# Reading a minibinder's interface with a Vibrio Rap1a domain protein

The starting design is a helical minibinder of 67 residues that rests its second and third helices against the target, a Rap1a immunity protein domain-containing protein from Vibrio.

Starting design: SLSEEELERRFEEVLRELREALEEGNLKKAFDIVIAYIFSGDSTPEQMAIAAELLREIVELEEEQSQ

Target: MMKKWIVLGLATLCSYSALASNQTTGGQLAIWCQAGPLSKPHNARLEGGCNGYLMGFIESHGFSQAQGNAALFCIPDSVSQTERVQTYIDFIKKNPEFKETSRIHAVTTALMRAYPCPVQKQMR

Predicted complex (target, then binder):
């Protein structure tokens, strides 16, 4: 037996488990994204959460590309933030199974399907 | 920061877990394995490029299932 030199570092693993059980879902993010000025009722806090998440995720992804990492999606410069939000709303409507995933799974899939990259110049 | 040897060992573990998920036909699990690896930040640019391509293939498979 035994053995175990269980160190205090394993407490961090318990913290990860608790965070995973409380993750915001793709469906919850879609609710936030639909709380804009034309919704009833409009909820600026939820709309801000939607925009903040999408802008932060996309900007962080762009920073990773600037450091030399491969892109997961390629959003054309002509696509506005309002269009990106609508893309996500539409994705969840068409693919309701993503309501129960983490929001990072749902957003990543939505952006990858809507804005595919020409993967590496097709060197085949 | 991790050594090159440890980064390679982690990548091999991810590929093994991914293969198992794909053999089960569990695309959601496959996606989760690859995306967790990508966002861990524990990859070289070359490993990241391979992971991104694997994620793209998983996304295409998920889309085909929903067609």
């Amino acid at each position: 037996m035994m053995k175990k030199w269980i160190v205090l570092g394993l407490a961090t693993l318990c913290s990860y488990s608790a965070l995973a059980s409380n993750q915001t879902t793709g469906g919850q993010l879609a609710i936030w994204c639909q709380a804009g000025p034309l919704s009833k009722p409009h909820n600026a806090r939820l709309e801000g959460g939607c925009n903040g998440y999408l802008m932060g995720f996309i900007e962080s992804h762009g920073f990773s590309q600037a450091q030399g990492n491969a892109a997961l999606f390629c959003i054309p410069d002509s696509v506005s933030q309002t269009e990106r939000v609508q893309t996500y709303i539409d994705f969840i409507k068409k693919n309701p199974e993503f309501k129960e995933t983490s929001r990072i799974h749902a957003v990543t899939t939505a952006l990858m399907r809507a804005y595919p990259c020409p993967v590496q110049k097709q060197m085949r | 920061s991790l050594s090159e040897e440890e980064l390679e060992r982690r990548f091999e573990e991810v590929l093994r877990e991914l293969r198992e998920a794909l053999e089960e036909g569990n695309l959601k699990k496959a996606f989760d394995i690859v995306i967790a690896y990508i966002f861990s930040g524990d990859s070289t640019p070359e490993q990241m490029a391979i992971a991104a391509e694997l994620l793209r293939e998983i996304v295409e498979l998920e889309e085909e299932q929903s067609q």

From binder helix 2, Phe31, Asp32, Ile35 and Phe39 meet the target helix bearing Ile104, His105 and Thr108, while Ile38 lies against target Leu72 in a loop. From helix 3, Met48 reaches target Asn69 in that loop, and binder Leu55, Val59 and Glu63 span target Leu72, Met112 and Arg113. All structures and binding effects here are computed, not measured.

## 1. Phe31Leu

Binder Phe31, in helix 2, rests against target His105 and Thr108. What happens with Phe31Leu?

Result: The design is strongly disfavored by the calculation, and the starting design remains the running best. The model cannot place the variant reliably. Leucine is hydrophobic too, but probably cannot replace the broad, flat ring beside the histidine.

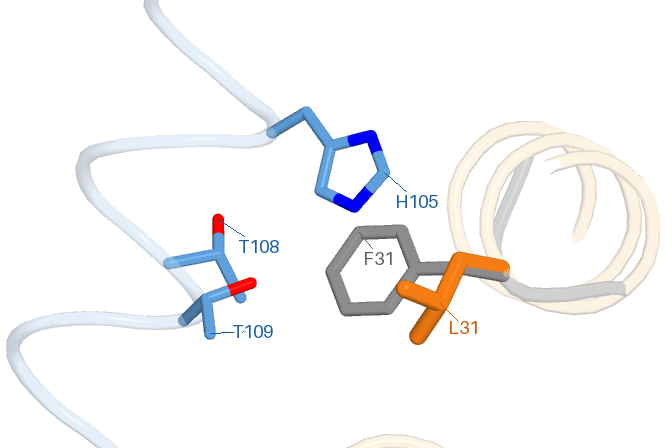
Phe31Leu laid onto the earlier pose, with the old side chain gray, the new one orange, and target His105, Thr108 and Thr109 blue. Only one of the repeated predictions is pictured each time, with dashes for its possible hydrogen bonds; some don't hold up in repeat predictions, and the text doesn't count them.

## 2. Lys28Thr

Binder Lys28, in helix 2, only grazes target Thr101 and His105. How does Lys28Thr fare?

Result: It is predicted to strengthen binding and becomes the running best. Thr28 settles against target His105, and binder Glu62 gains contact with target Phe98. A short, branched side chain may fit here better than a long, charged one.

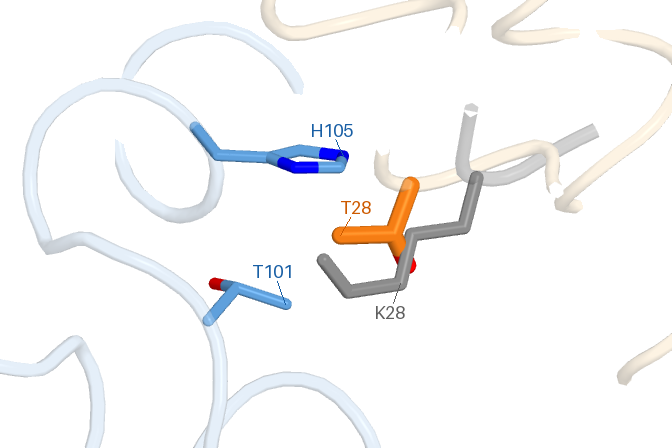
Lys28Thr beside target Thr101 and His105.

## 3. Glu62Trp

Binder Glu62, in helix 3, lies against target Phe98 and hydrogen-bonds to target His105. What does Glu62Trp do?

Result: By the model, this design is far less likely to bind, and it is set aside. No dependable arrangement emerges. Tryptophan cannot accept a hydrogen bond as the carboxylate does, and its bulk may also crowd the site.

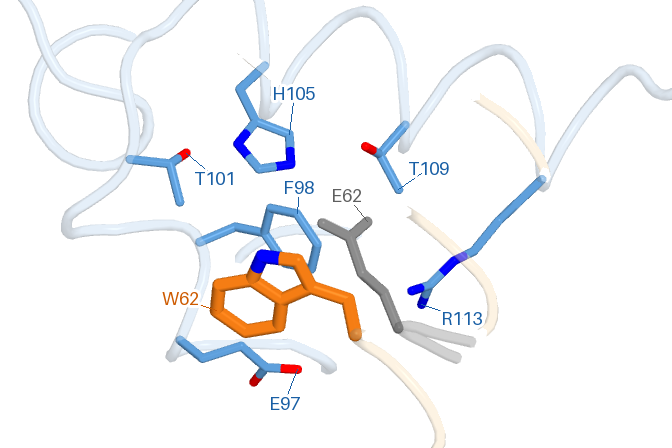
Glu62Trp among target residues including Phe98, His105 and Arg113.

## 4. Asp32Asn, Ala52Ser and Glu63Ile

Binder Asp32, in helix 2, hydrogen-bonds to target His105. In helix 3, Ala52 brushes target Ala70 and Leu72, and Glu63 meets target Arg113. What follows from Asp32Asn, Ala52Ser and Glu63Ile together?

Result: They are predicted to impair binding severely, so the running best stands. The binder's position becomes uncertain. Removing acidic groups beside histidine and arginine may cost favorable polar interactions, though no single substitution can be blamed.

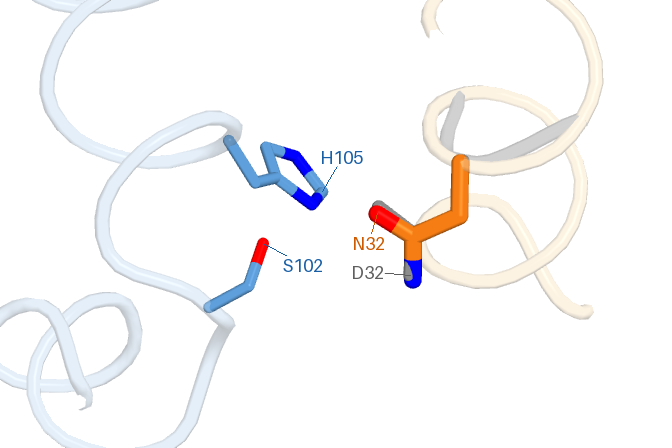
Asp32Asn laid onto the earlier pose, near target Ser102 and His105.

## 5. Thr28Val

Binder Thr28 sits against target His105. What is the effect of Thr28Val, which trades a hydroxyl for a methyl group?

Result: Predicted binding is about the same, and threonine stays. Valine also contacts target His105, suggesting that the compact shape matters more than the hydroxyl.

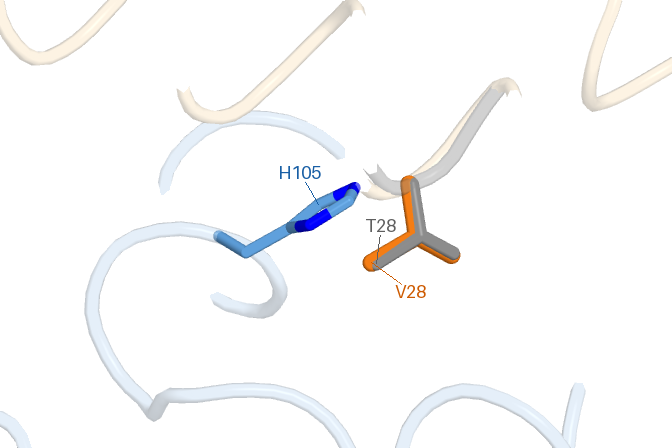
Thr28Val beside target His105, with the old binder laid onto the new pose.

## 6. Val59Tyr

Binder Val59, in helix 3, contacts target Met112. How does the model respond to Val59Tyr?

Result: The calculation heavily disfavors it, and valine is kept. The variant has no trustworthy placement. A large aromatic ring plausibly needs more room than the space between these helices allows.

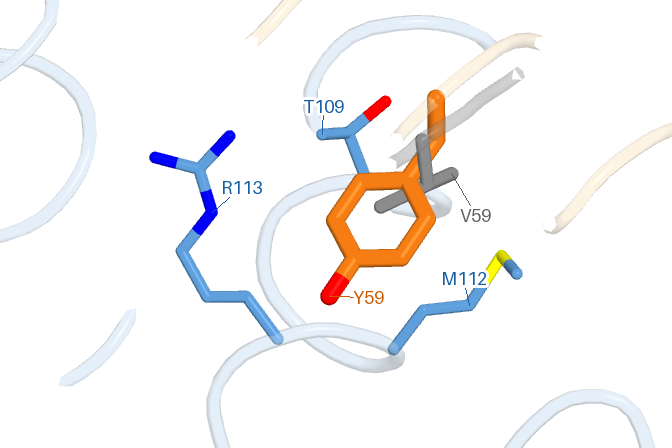
Val59Tyr with target Thr109, Met112 and Arg113.

## 7. Val59Thr, Glu62Pro and Glu63Ile

Along binder helix 3, Val59 meets target Met112, Glu62 engages target Phe98 and His105, and Glu63 meets target Arg113. What comes of combining Val59Thr, Glu62Pro and Glu63Ile?

Result: The combination is predicted to weaken binding greatly and is dropped. The model finds no convincing complex. Proline may distort the helix, threonine adds polarity beside methionine, and the acidic groups disappear; any of these could contribute.

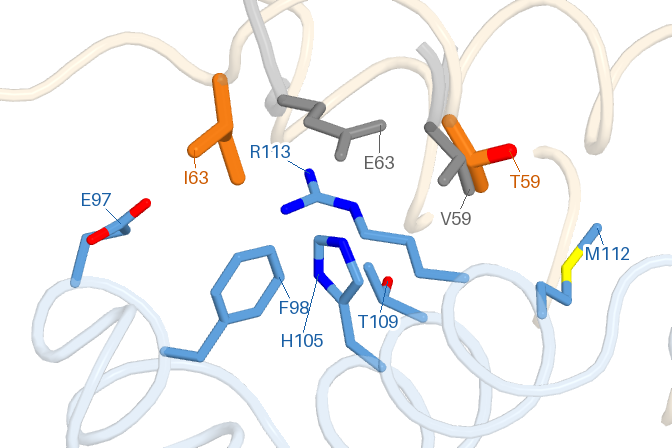
Val59Thr and Glu63Ile near target residues including Met112 and Arg113.

## 8. Ala49Val

Binder Ala49, in helix 3, makes glancing contact with target Ala70. What does Ala49Val change?

Result: The design is less likely to bind, by the model, so alanine stays. Valine only skims target Ala70 and Arg124, and these contacts do not explain the decline.

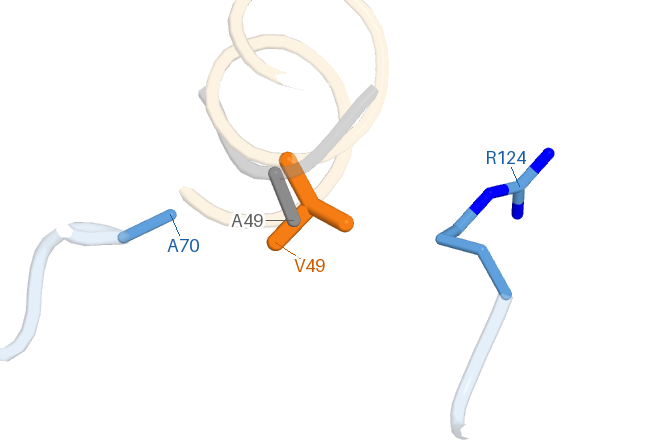
Ala49Val with target Ala70 and Arg124.

## 9. Glu62Tyr

Binder Glu62 contacts target Phe98 and forms a hydrogen bond with target His105. How does Glu62Tyr compare?

Result: Tyrosine is strongly disfavored by the calculation, leaving the running best unchanged. As with tryptophan, no reliable binding geometry appears. The site seems to suit a flexible acid better than a ring, despite its aromatic neighbors.

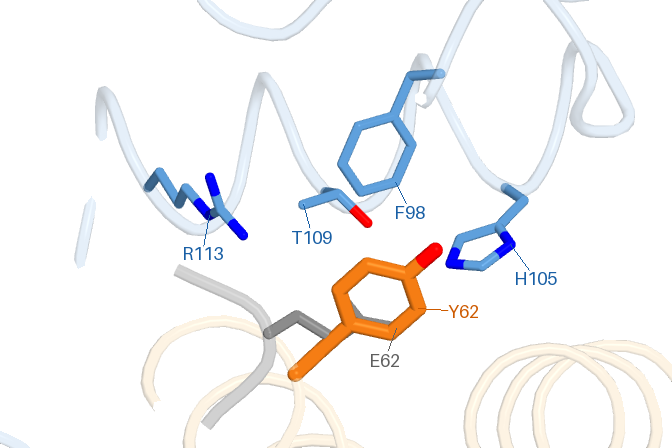
Glu62Tyr with target Phe98, His105, Thr109 and Arg113.

## 10. Met48Tyr

Binder Met48, early in helix 3, touches Asn69 in the target loop. What happens with Met48Tyr?

Result: This substitution is predicted to improve binding greatly, giving a new running best that also carries Thr28. Tyr48 lies across target Asn69 and Ala70. Its ring probably offers the loop a broader, firmer surface than methionine does.

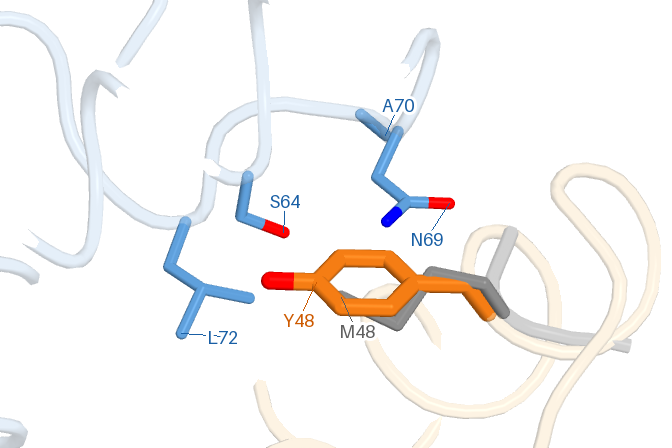
Met48Tyr beside target Ser64, Asn69, Ala70 and Leu72.

## 11. Phe31Met, Phe39Ile and Glu62Ser

On the binder, Phe31 meets target His105 and Thr108, Phe39 meets target Phe57 and Ile104, and Glu62 engages target Phe98 and His105. How do Phe31Met, Phe39Ile and Glu62Ser fare together?

Result: The design is predicted to weaken binding and is not kept. The binder shifts: Met31 contacts target Phe98 and His105, Ile39 retains only target Ile104, and Ser62 hydrogen-bonds to target Arg113. Binder Ile35, Tyr48 and Val59 gain contacts, but Thr28 leaves target His105 and binder Ser66 loses its hydrogen bond to target Glu97. The gains apparently do not repay the losses.

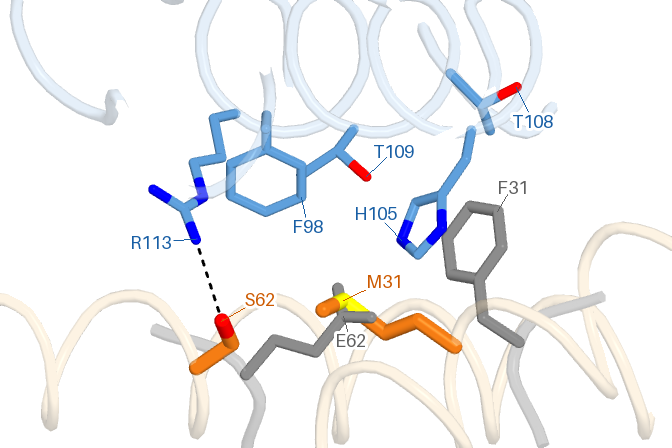
Phe31Met and Glu62Ser with target residues including Phe98, His105 and Arg113.

## 12. Phe39Leu, Pro45Asn and Gln65Ala

Binder Phe39, in helix 2, contacts target Phe57 and Ile104. In helix 3, Pro45 grazes target Gly68 and Asn69, while Gln65 has no lasting target contact. What is the effect of Phe39Leu, Pro45Asn and Gln65Ala?

Result: The calculation favors this design, and all three substitutions enter the running best. Leu39 keeps target Ile104 but not Phe57, Asn45 rests against target Gly68, and Ala65 has no steady partner. Binder Ser66 loses its hydrogen bond to target Glu97. Closer contact with the loop may help, but the substitutions' separate contributions are unknown.

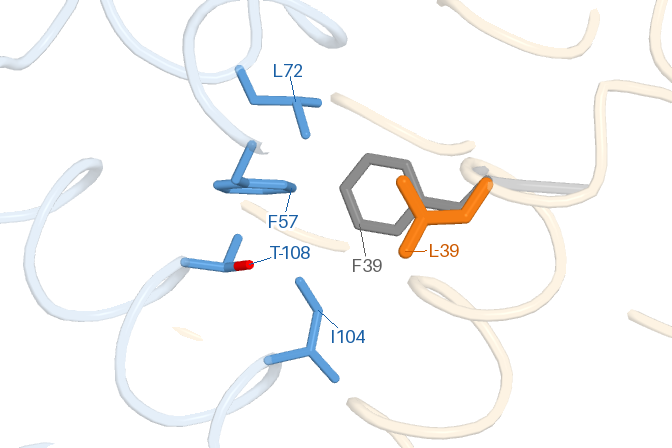
Phe39Leu with target Phe57, Leu72, Ile104 and Thr108.

## 13. Leu39Gln, Leu55Phe and Glu63Lys

Binder Leu39 touches target Ile104; in helix 3, Leu55 bridges target Leu72 and Met112, and Glu63 meets target Arg113. What do Leu39Gln, Leu55Phe and Glu63Lys do?

Result: Binding becomes far less likely, by the model, and the running best holds. The variant cannot be positioned with confidence. Possible causes include a polar amide beside isoleucine, crowding by the ring, and repulsion between lysine and arginine.

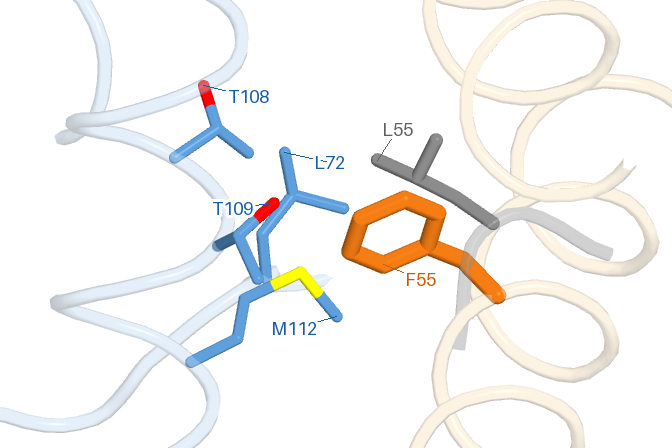
Leu55Phe with target Leu72, Thr108, Thr109 and Met112.

## 14. Asn45Leu, Tyr48Phe and Glu62Lys

On the binder, Asn45 touches target Gly68, Tyr48 covers target Asn69 and Ala70, and Glu62 engages target Phe98 and His105. What follows from Asn45Leu, Tyr48Phe and Glu62Lys?

Result: Together they are predicted to impair binding sharply, and none is carried forward. The modelled complex is too uncertain to show new contacts. Charge reversal at binder position 62 is a plausible cause, although this design does not isolate it.

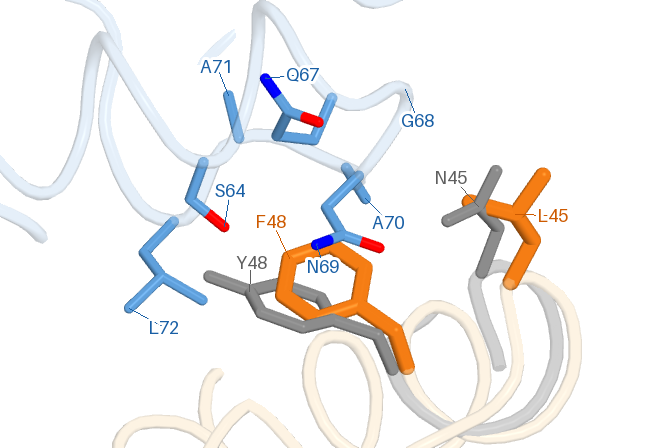
Tyr48Phe and Asn45Leu laid onto the earlier pose, near target residues including Gly68, Asn69 and Ala70.

## 15. Ala52Tyr

Binder Ala52 lightly touches target Ala70 and Leu72. How does Ala52Tyr fare?

Result: It is strongly disfavored by the calculation, so alanine remains. Tyr52 reaches target His61, Ala70, Ala71 and Leu72, and binder Ile35 and Arg56 gain contacts. However, binder Asp32 loses its hydrogen bond to target His105, and binder Ile38 and Leu39 part from target Leu72 and Ile104. The ring may act as a wedge, making its own contacts at the expense of helix 2.

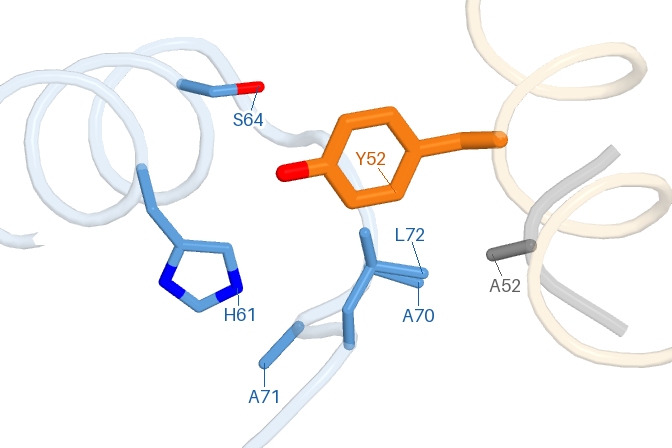
Ala52Tyr among target His61, Ser64, Ala70, Ala71 and Leu72.

## 16. Phe31Met

Binder Phe31 still lies against target His105 and Thr108. What does Phe31Met do on its own?

Result: It is predicted to weaken binding greatly, and phenylalanine is retained. Met31 contacts target His105 and Thr109, while binder Ile35 picks up target His105 and Thr108. Since leucine also fares poorly here, the aromatic ring seems to supply a fit that hydrophobicity alone does not.

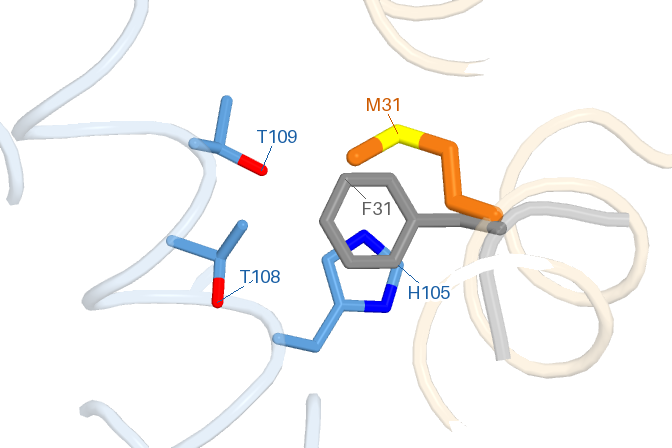
Phe31Met beside target His105, Thr108 and Thr109.

## 17. Tyr48Phe

Binder Tyr48 covers target Asn69 and Ala70. What happens when Tyr48Phe alone removes its hydroxyl?

Result: The calculation has no clear preference, and tyrosine stays. Phe48 makes the same contacts, so the ring probably does the work. This also suggests that the decline in design 14 involves its other substitutions.

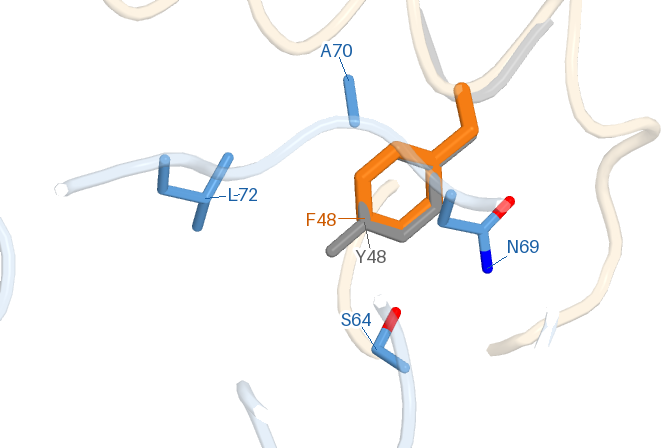
Tyr48Phe with target Ser64, Asn69, Ala70 and Leu72.

## 18. Leu55Val

Binder Leu55 spans target Leu72 and Met112. What is the effect of Leu55Val?

Result: By the model, the design is less likely to bind, and leucine is kept. Val55 retains target Met112 but loses Leu72, although binder Arg56 and Val59 gain contacts with target Met112 and Thr109, respectively. Valine appears too short to bridge the target's loop and helix.

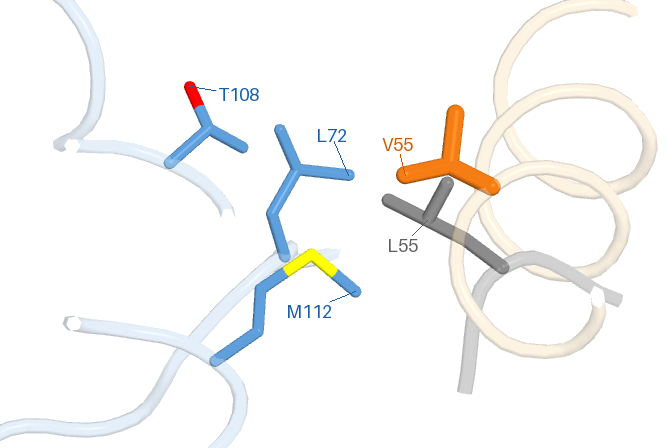
Leu55Val with target Leu72, Thr108 and Met112.

## 19. Leu39Ile, Tyr48Lys and Arg56Leu

Binder Leu39 contacts target Ile104; in helix 3, Tyr48 covers target Asn69 and Ala70, and Arg56 brushes target Met112. What comes of Leu39Ile, Tyr48Lys and Arg56Leu?

Result: The calculation heavily disfavors the combination, and the running best is unchanged. Leu56 settles against target Met112, but Ile39 only grazes target Ile104 and Lys48 keeps just target Asn69. Binder Ile38 and Asn45 also lose target Leu72 and Gly68. Removing the ring may loosen the hold on the loop, though the other substitutions could share the blame.

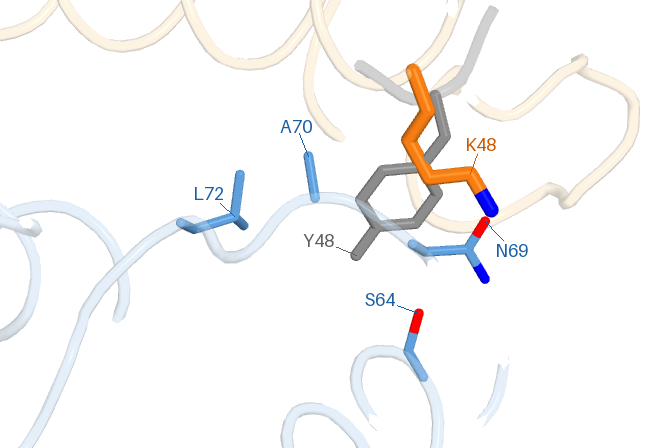
Tyr48Lys with target Ser64, Asn69, Ala70 and Leu72.

## The overall best design

Design 12 is the overall best, carrying Lys28Thr, Phe39Leu, Pro45Asn, Met48Tyr and Gln65Ala. By the model, it is far more likely to bind than the starting design, and its interface is predicted with confidence.

Final sequence: SLSEEELERRFEEVLRELREALEEGNLTKAFDIVIAYILSGDSTNEQYAIAAELLREIVELEEEASQ

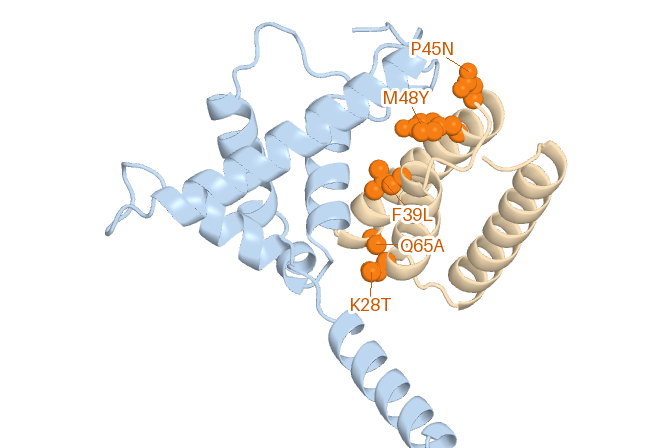
The final complex, with the target pale blue, the binder pale orange, and side chains that differ from the start as orange spheres.

## What this target wants from a binder

Around target His105, the predictions favor a binder with phenylalanine at position 31, a compact threonine or valine at 28, and glutamate at 62, which also reaches target Phe98. Binder Asp32 beside target His105 and Glu63 beside target Arg113 look worth keeping, though they are changed only in combinations.

At the target loop, the calculation favors an aromatic ring at binder position 48, the source of the largest predicted gain, with tyrosine and phenylalanine about equal. Aliphatic side chains complete the modelled interface: binder Leu55 bridges target Leu72 and Met112, Val59 meets target Met112, Ile38 meets target Leu72, and Leu39 meets target Ile104. Binder Leu39, Asn45 and Ala65 are supported only as a group.

The predictions argue against large rings at binder positions 52, 59 and 62, valine at 49 or 55, and loss of the ring at 31. They favor side chains sized to their sites, since a new contact can come at the cost of those already in place.